Student: Which surface of the target, bacteriophage lambda head decoration protein D, does this nanobody cover?

The target sequence is MPVLYETRRAGDFVLSEANGNLSRESIVIDSGVHLPGTVLGKVTATGKFVALAPAATDGSQTAAAVLRARADATDGDVNAVGYVRLAEVRADLLVWPAGIADEDKTEALQALAGAFLVAR

The starting nanobody is QVQLQESGGGLVQAGGSLRLSCAASGRTSSVYNMGWFRQAPGKEREFVAAIIWKDGSTYDADSVKGRFAISRDNAKNTVYLQMNSLKPEDTAVYYCAAGVYSVGAIKEEYYNYWGQGTQVTVSS

Backbone model:
Amino acid sequence: MPVLYETRRAGDFVLSEANGNLSRESIVIDSGVHLPGTVLGKVTATGKFVALAPAATDGSQTAAAVLRARADATDGDVNAVGYVRLAEVRADLLVWPAGIADEDKTEALQALAGAFLVAR
Amino acid sequence: QVQLQESGGGLVQAGGSLRLSCAASGRTSSVYNMGWFRQAPGKEREFVAAIIWKDGSTYDADSVKGRFAISRDNAKNTVYLQMNSLKPEDTAVYYCAAGVYSVGAIKEEYYNYWGQGTQVTVSS
């Protein structure tokens, strides 16, 4: 039984963020169970977020957010909060797809940095 | 809420091939990944292969790389394990599993649903 996902807390990866809600957005998660810190891609056609999928071609191959709190979309879409801009995050607490190549991680972090969401 | 049914196991000569199938039913929309594990007598269950449902990415254990291939049927909720160049050490009960977590496709603890297992026996 994995203890690690039971100890992750909402926003535990955030080092800094802008005042108010400038760094956060309400997002819709479209399937699966995701831990805090999950790097998310956005499906262009639906505007919904899923875990980063480097091999996809629907938009979710490009990192667009980091999930703040655990989200369980197994019974349908759920509303969640994502960090999408103007924040510093702990690189070692980000959650990635199993087996992701280092090059794909670098590319994802560069995409997030384009919105001033910087991993340290 | 997800039921898994394996098929395709049996007795095969070393060097031979076998294809395992796993049909998923029930609330399959919640499934994020599917995989195969195996357990030989007296050993712990070990990872064999997995496929990520969203993008079709696959992962193989080093012990089967180049010999086994996981795949899926896009029209059905079914995954396959093609096993080629079989060796006596591949003898085990093979389990199909499905998980709902986006992380840990190679780790047993992130799989929520398990089939009953199908025996593969490779004779020398």
């Amino acid at each position: 039984m994995p203890v690690l996902y039971e100890t992750r807390r909402a926003g535990d990866f955030v080092l800094s963020e802008a005042n108010g809600n400038l760094s956060r957005e309400s997002i819709v998660i479209d399937s699966g169970v995701h831990l805090p810190g999950t790097v998310l891609g956005k499906v262009t056609a639906t505007g919904k977020f899923v875990a980063l999928a480097p091999a996809a071609t629907d938009g979710s191959q490009t990192a667009a957010a980091v999930l703040r709190a655990r989200a369980d979309a197994t019974d349908g879409d759920v509303n969640a909060v994502g960090y999408v801009r103007l924040a510093e995050v702990r690189a070692d607490l980000l959650v990635w797809p199993a087996g992701i190549a280092d090059e794909d991680k670098t590319e994802a972090l560069q995409a997030l940095a384009g919105a001033f969401l910087v991993a340290r | 809420q997800v039921q898994l049914q394996e098929s395709g196991g049996g007795l095969v000569q070393a060097g031979g091939s076998l294809r395992l199938s796993c049909a998923a039913s029930g609330r399959t929309s919640s499934v994020y990944n599917m995989g195969w594990f195996r357990q030989a007598p007296g050993k712990e269950r070990e990872f064999v292969a997995a496929i990520i449902w969203k993008d079709g990415s696959t992962y193989d254990a080093d012990s089967v790389k180049g010999r086994f291939a996981i795949s899926r049927d896009n029209a059905k909720n079914t995954v396959y394990l093609q096993m080629n160049s079989l060796k006596p050490e591949d003898t085990a009960v093979y389990y199909c599993a499905a998980g709902v977590y986006s992380v840990g496709a190679i780790k047993e603890e992130y799989y929520n649903y398990w089939g009953q297992g199908t025996q593969v026996t490779v004779s020398s």

Tutor: Mostly loops, including the target stretches Ser31 to Leu35, Ala51 to Asp58 and Val95 to Gly99, along with Thr74 and Asp75. Numbering runs sequentially along each chain, with no antibody scheme. Every structure and binding outcome here is predicted by computation, and none is measured.

Student: The first trial is Lys54→Pro, in the binder's CDR2. Would that count as affinity maturation?

Tutor: No, it sharply erodes predicted affinity. Binder Lys54 forms a salt bridge with target Asp58, whereas the proline variant cannot be placed reliably on the target. Proline removes the charge and constrains the backbone, and either could be responsible. The starting design remains the parent sequence, meaning the best so far, on which each new swap is made.

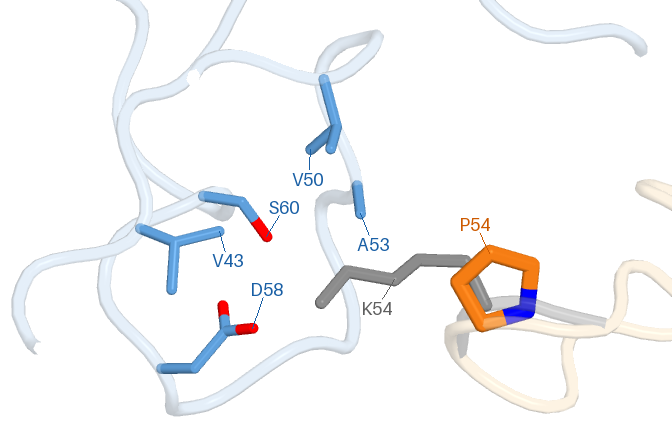
Lys54→Pro is overlaid on the parent's pose near target Val50, Ala53 and Asp58, with the old side chain gray, the new one orange and target residues blue. Each close-up shows one of several predicted models, with close polar atoms joined by dashes; only those that persist from model to model count as bonds in the text.

Student: Does Glu109→Gln, in CDR3, tighten or loosen the modelled complex?

Tutor: It loosens the modelled complex greatly. Binder Glu109 has no consistent target contact in the parent, yet its neutral counterpart leaves the binding arrangement uncertain. The contacts don't explain this result.

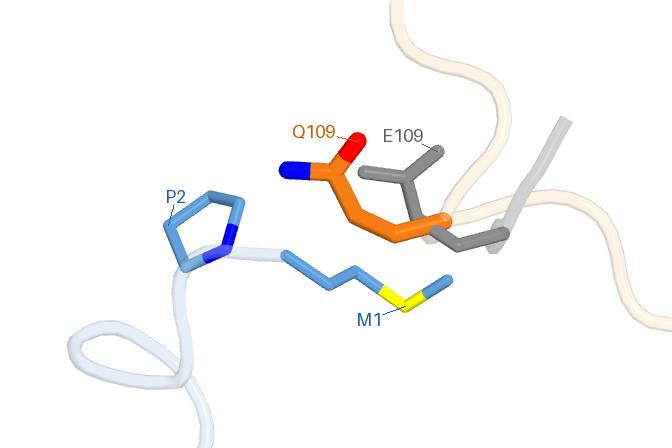
Glu109→Gln is shown with target Met1 and Pro2.

Student: Is Tyr101→Trp, also in CDR3, an upgrade over the parent sequence?

Tutor: No, it's predicted to be a sideways move. Binder Tyr101 rests against target Val33, and tryptophan keeps that contact while reaching target Leu35 too. There seems to be room for a larger ring but no reward, so tyrosine stays.

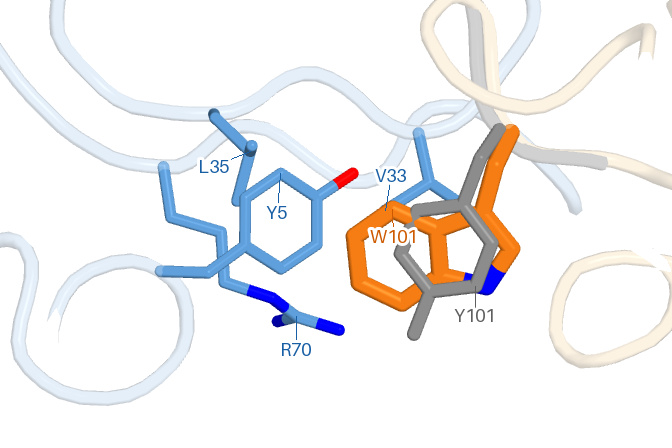
Tyr101→Trp appears beside target Tyr5, Val33, Leu35 and Arg70.

Student: Would Tyr110→Leu, further along CDR3, mature affinity?

Tutor: No, computed affinity stays flat. Leucine lies against target Tyr5, as the tyrosine does, and adds target Pro2, while binder Tyr101 picks up target Met1. A nonaromatic hydrophobic group apparently serves about as well here, but the swap isn't kept.

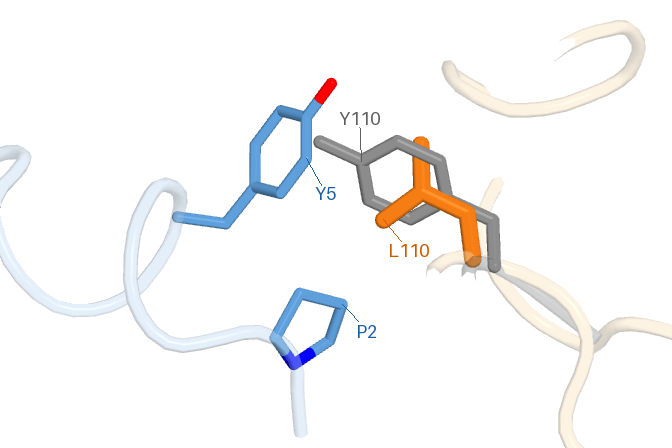
Tyr110→Leu is drawn with target Pro2 and Tyr5.

Student: Back in CDR2, does Asp55→Ser tighten or loosen the complex?

Tutor: Neither; modelled binding is about the same. Binder Asp55 sits against target Ala53 and Ala55, while serine only grazes Ala53. Elsewhere, binder Lys54 switches its salt bridge from target Asp58 to Asp30, binder Ile106 gains target Ala98, and binder Tyr32 loses its packing against target Ala51. These shifts may offset one another.

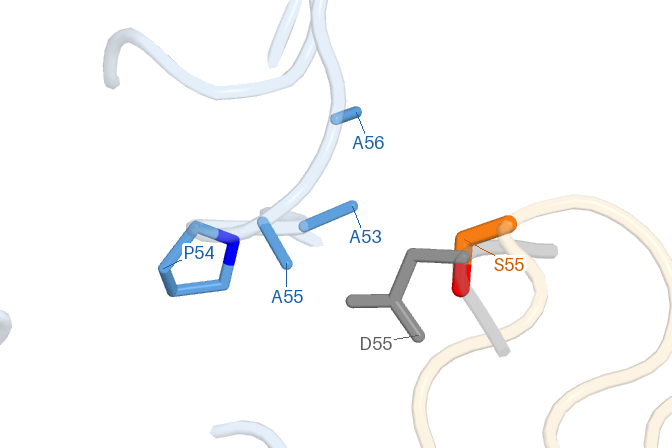
Asp55→Ser is shown beside target Ala53, Pro54, Ala55 and Ala56.

Student: Is Asp55→Met an upgrade at that position?

Tutor: No, it's a predicted downgrade. Methionine leaves the two target alanines and merely brushes target Pro97, and the bridge from binder Lys54 to target Asp58 disappears without a replacement. A long hydrophobic chain may fit poorly beside this loop, where the small serine is tolerated.

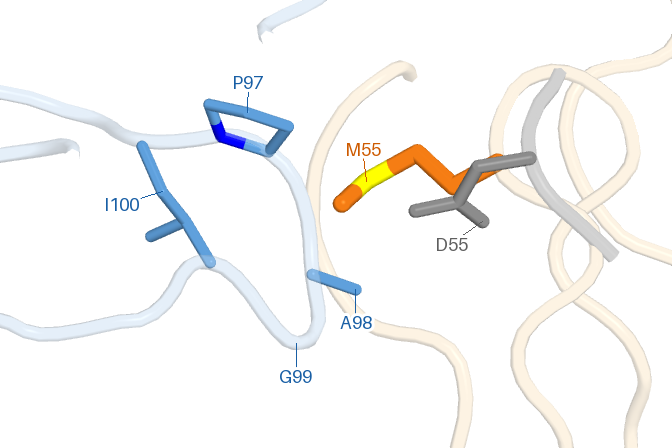
Asp55→Met is shown near target Pro97, Ala98 and Gly99, with the old binder overlaid on the new pose.

Student: Would Gly104→Asn, in CDR3, be an affinity-maturing swap?

Tutor: No, expected affinity falls steeply. Binder Gly104 makes only glancing contact with target Ala98, and the asparagine variant has no convincing placement. The loop may need glycine's small size or its unusual backbone angles, though that is an inference.

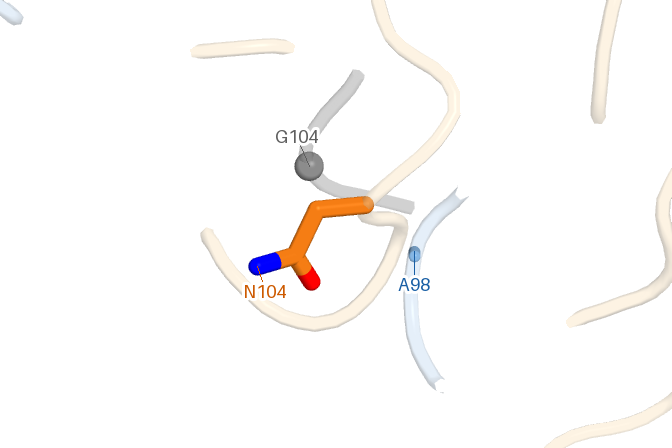
Gly104→Asn is overlaid on the parent's pose next to target Ala98.

Student: In the model, does Lys54→Arg make the complex tighter or looser?

Tutor: It tightens the modelled complex, and this variant becomes the parent sequence. Arginine keeps the salt bridge to target Asp58 and also leans on target Val50. Binder Ile106 gains target Ala98, although binder Tyr32 loses its contacts with target His34 and Ala51. Arginine's broad, flat charged group plausibly suits a site where an acid lies beside a hydrophobic patch.

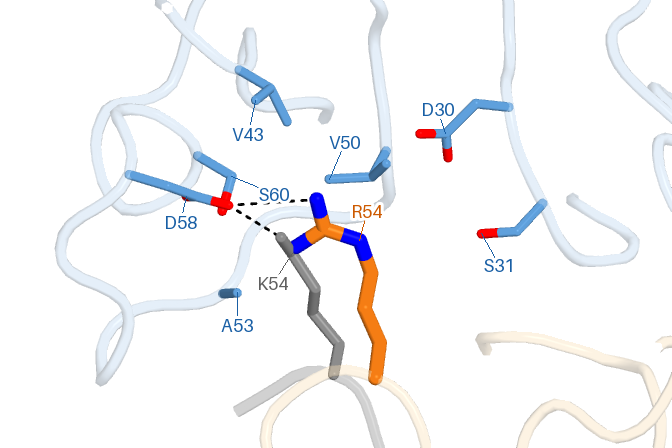
Lys54→Arg appears among target Asp30, Val50, Ala53, Asp58 and Ser60.

Student: Is Arg54→Tyr an upgrade over that new parent?

Tutor: No, the prediction is a downgrade. Tyrosine covers target Val50 and Ala53, but offers Asp58 a hydrogen bond in place of the salt bridge. Binder Tyr32 and Asp55 gain contacts, while binder Ile106 loses target Ala98. The charge pair seems to be worth more than the added packing, and arginine stays.

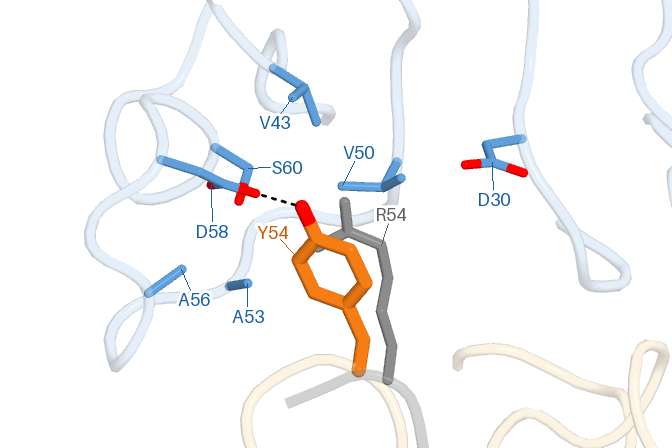
Arg54→Tyr is drawn with target Val50, Ala53, Ala56 and Asp58.

Student: Does Val100→Ser, in CDR3, mature affinity?

Tutor: No, predicted affinity holds about level, so valine remains. Serine gives up the packing of binder Val100 against target Val33 and Thr74, but retains the main-chain hydrogen bond to Val33. Binder Tyr32 regains target His34, and binder Arg54 adds a hydrogen bond to target Ser60. Either those gains compensate, or the backbone matters more here than the side chain.

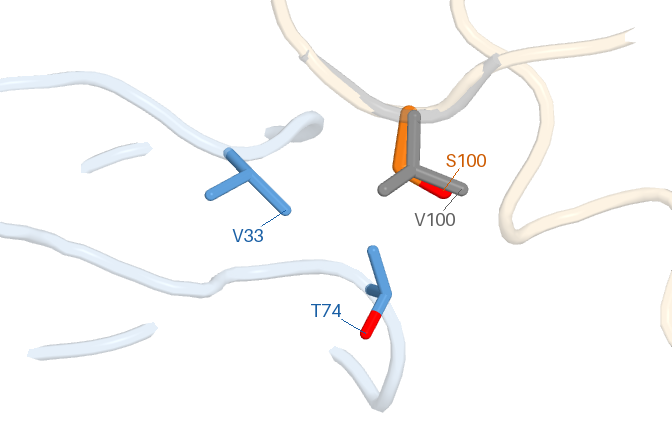
Val100→Ser is shown with target Val33 and Thr74.

Student: What about Ile52→Tyr in CDR2: tighter or looser?

Tutor: Much tighter in the model, and it joins Arg54 in the parent sequence. Binder Ile52 has no lasting contact, whereas tyrosine hydrogen-bonds to the backbone of target Leu52 and nestles against target Ala53 and Pro97. It probably fills unused space, with a ring for the nonpolar side chains and a hydroxyl for the exposed backbone.

The surrounding contacts shift too. Binder Ser30 gains target Ser31 and a hydrogen bond to the Gly32 backbone, and binder Tyr32 trades target Ser31 for His34. Target Ala98 loses its hydrogen bond with binder Tyr59 and its contact with binder Ile106.

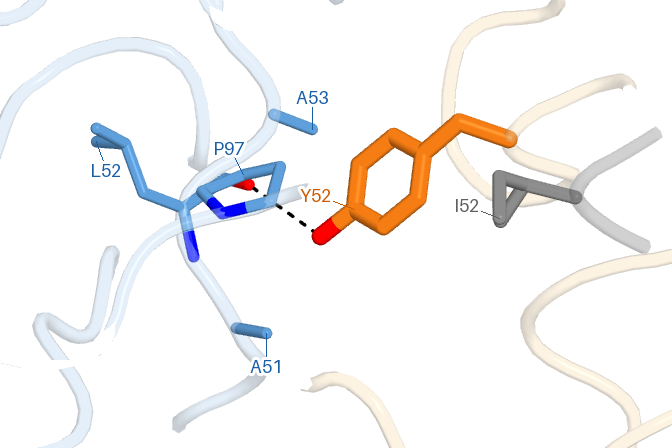
Ile52→Tyr appears with target Ala51, Leu52, Ala53 and Pro97.

Student: With binder Tyr52 in place, is Arg54→Tyr an upgrade?

Tutor: No, it's again a computed downgrade. Binder Arg54 now touches target Val50 and Ala53 while pairing with Asp58. Tyrosine extends that packing to target Ala56 and Asp58, but again replaces the salt bridge with a hydrogen bond, and binder Ser30 loses target Ser31. Seeing this in two backgrounds strengthens the case for a positive charge.

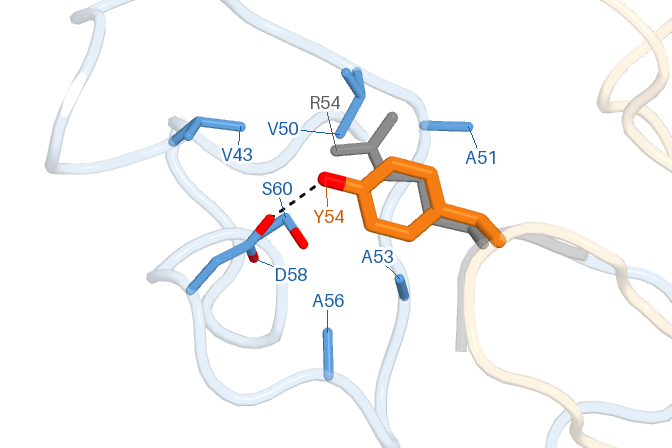
Arg54→Tyr is shown among target Val50, Ala51, Ala53, Ala56 and Asp58.

Student: Would Ser102→Asn, in CDR3, count as maturing affinity?

Tutor: No, it erodes predicted affinity severely. Binder Ser102 makes a main-chain hydrogen bond with target Val33, and both touches and hydrogen-bonds to target His34. Asparagine loses all of that and meets target Ala51 instead. Binder Tyr101 also loses a hydrogen bond to target Arg70, and binder Val103 comes off target Leu35. The larger side chain likely displaces this stretch of CDR3.

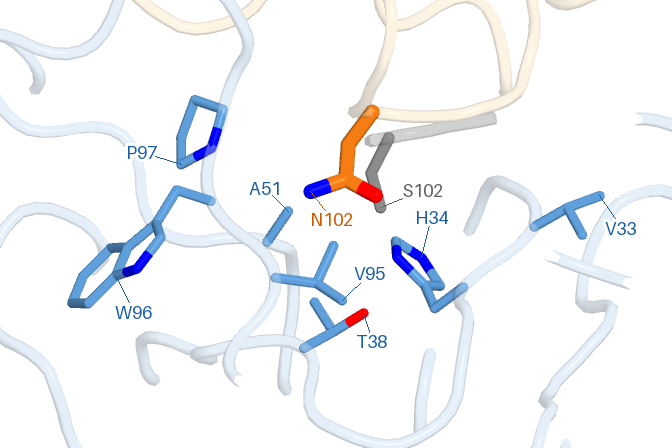
Ser102→Asn is drawn with target Val33, His34, Thr38 and Ala51.

Student: Does Asp55→Asn tighten or loosen the complex?

Tutor: It loosens the computed complex a great deal. In this parent, binder Asp55 lies against target Ala53, Ala55 and Ala56 and hydrogen-bonds to the Ala55 backbone. Asparagine keeps only the packing with Ala55, though binder Arg54 gains a hydrogen bond to target Ser60. The two side chains are similar in size, so the carboxylate may simply be the better partner for that backbone. Serine's earlier tolerance comes from a parent lacking this bond, which suggests the requirement depends on context.

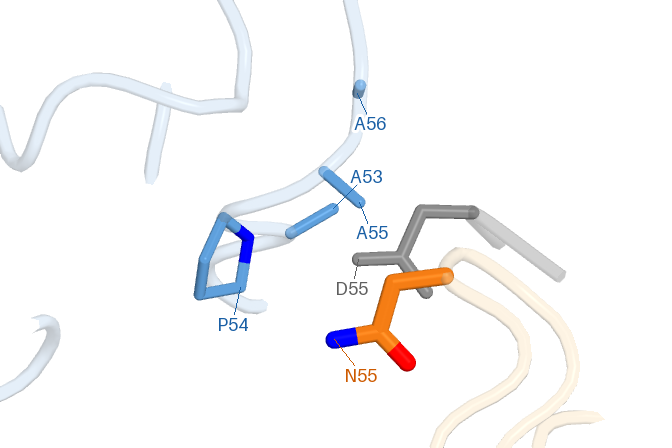
Asp55→Asn appears beside target Ala53, Pro54, Ala55 and Ala56.

Student: Is Tyr32→His, in CDR1, an upgrade over the parent sequence?

Tutor: No, it's a large predicted downgrade. Binder Tyr32 currently spans target Gly32, His34 and Ala51 and hydrogen-bonds to the Ala51 backbone. Histidine contacts only target Ser31, which binder Ser30 no longer touches. The shorter side chain probably cannot reach as far as tyrosine's hydroxyl.

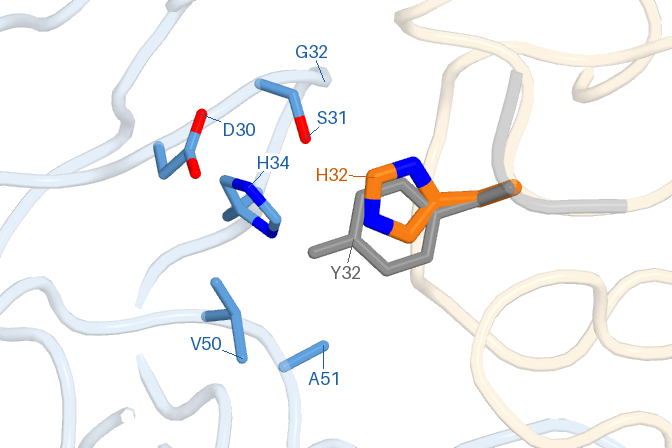
Tyr32→His is shown with target Ser31, Gly32, His34 and Ala51.

Student: Would Asp55→Lys be an affinity-maturing swap?

Tutor: No, modelled affinity drops heavily. Lysine touches only target Ala55 and lacks the backbone hydrogen bond. Binder Tyr52 loses target Ala53 and binder Ser30 loses target Ser31. New hydrogen bonds from binder Ser57 to the backbone of target Ala98 and Gly99 don't rescue it. Both length and reversed charge could be unsettling CDR2.

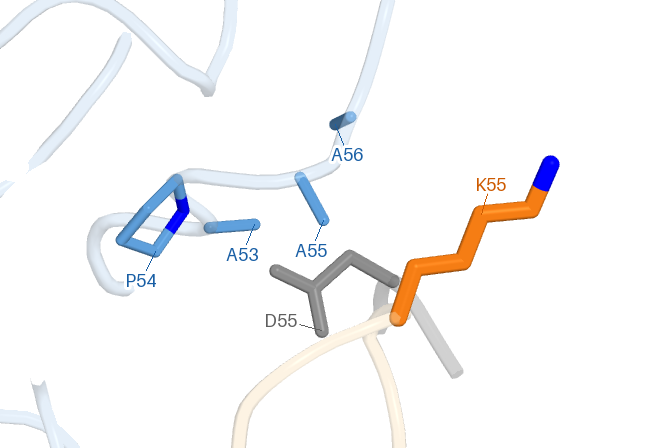
Asp55→Lys is drawn beside target Ala53, Pro54, Ala55 and Ala56.

Student: Which design comes out best overall?

Tutor: The one carrying Ile52→Tyr + Lys54→Arg. It is predicted to bind far better than the start, and its interface is modelled with confidence.

Its sequence is QVQLQESGGGLVQAGGSLRLSCAASGRTSSVYNMGWFRQAPGKEREFVAAIYWRDGSTYDADSVKGRFAISRDNAKNTVYLQMNSLKPEDTAVYYCAAGVYSVGAIKEEYYNYWGQGTQVTVSS

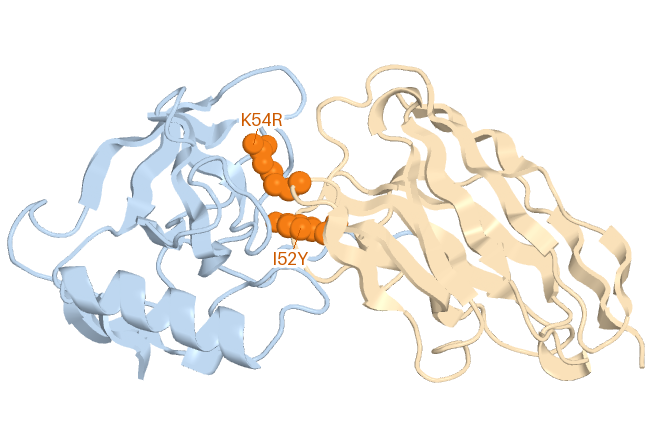
The whole final complex shows the target in pale blue and the binder in pale orange, with binder Tyr52 and Arg54 as orange spheres.

Student: So what does this target want from a binder?

Tutor: In CDR2, the predictions favor a tyrosine at 52 to reach target Leu52, Ala53 and Pro97, and an arginine at 54 to pair with target Asp58 while covering Val50. Alongside those, they favor aspartate at 55 against the backbone of target Ala55. They also favor keeping binder Tyr32 by target His34 and Ala51, and the small Ser102 by target Val33 and His34.

Binder positions 100, 101 and 110 look more forgiving, though each is judged on a single swap. The predictions argue against proline or tyrosine at 54, a long side chain or an amide at 55, histidine at 32, and asparagine at 102 or 104. They also favor leaving binder Glu109 charged, a reminder that a residue with little visible contact is not necessarily free to change.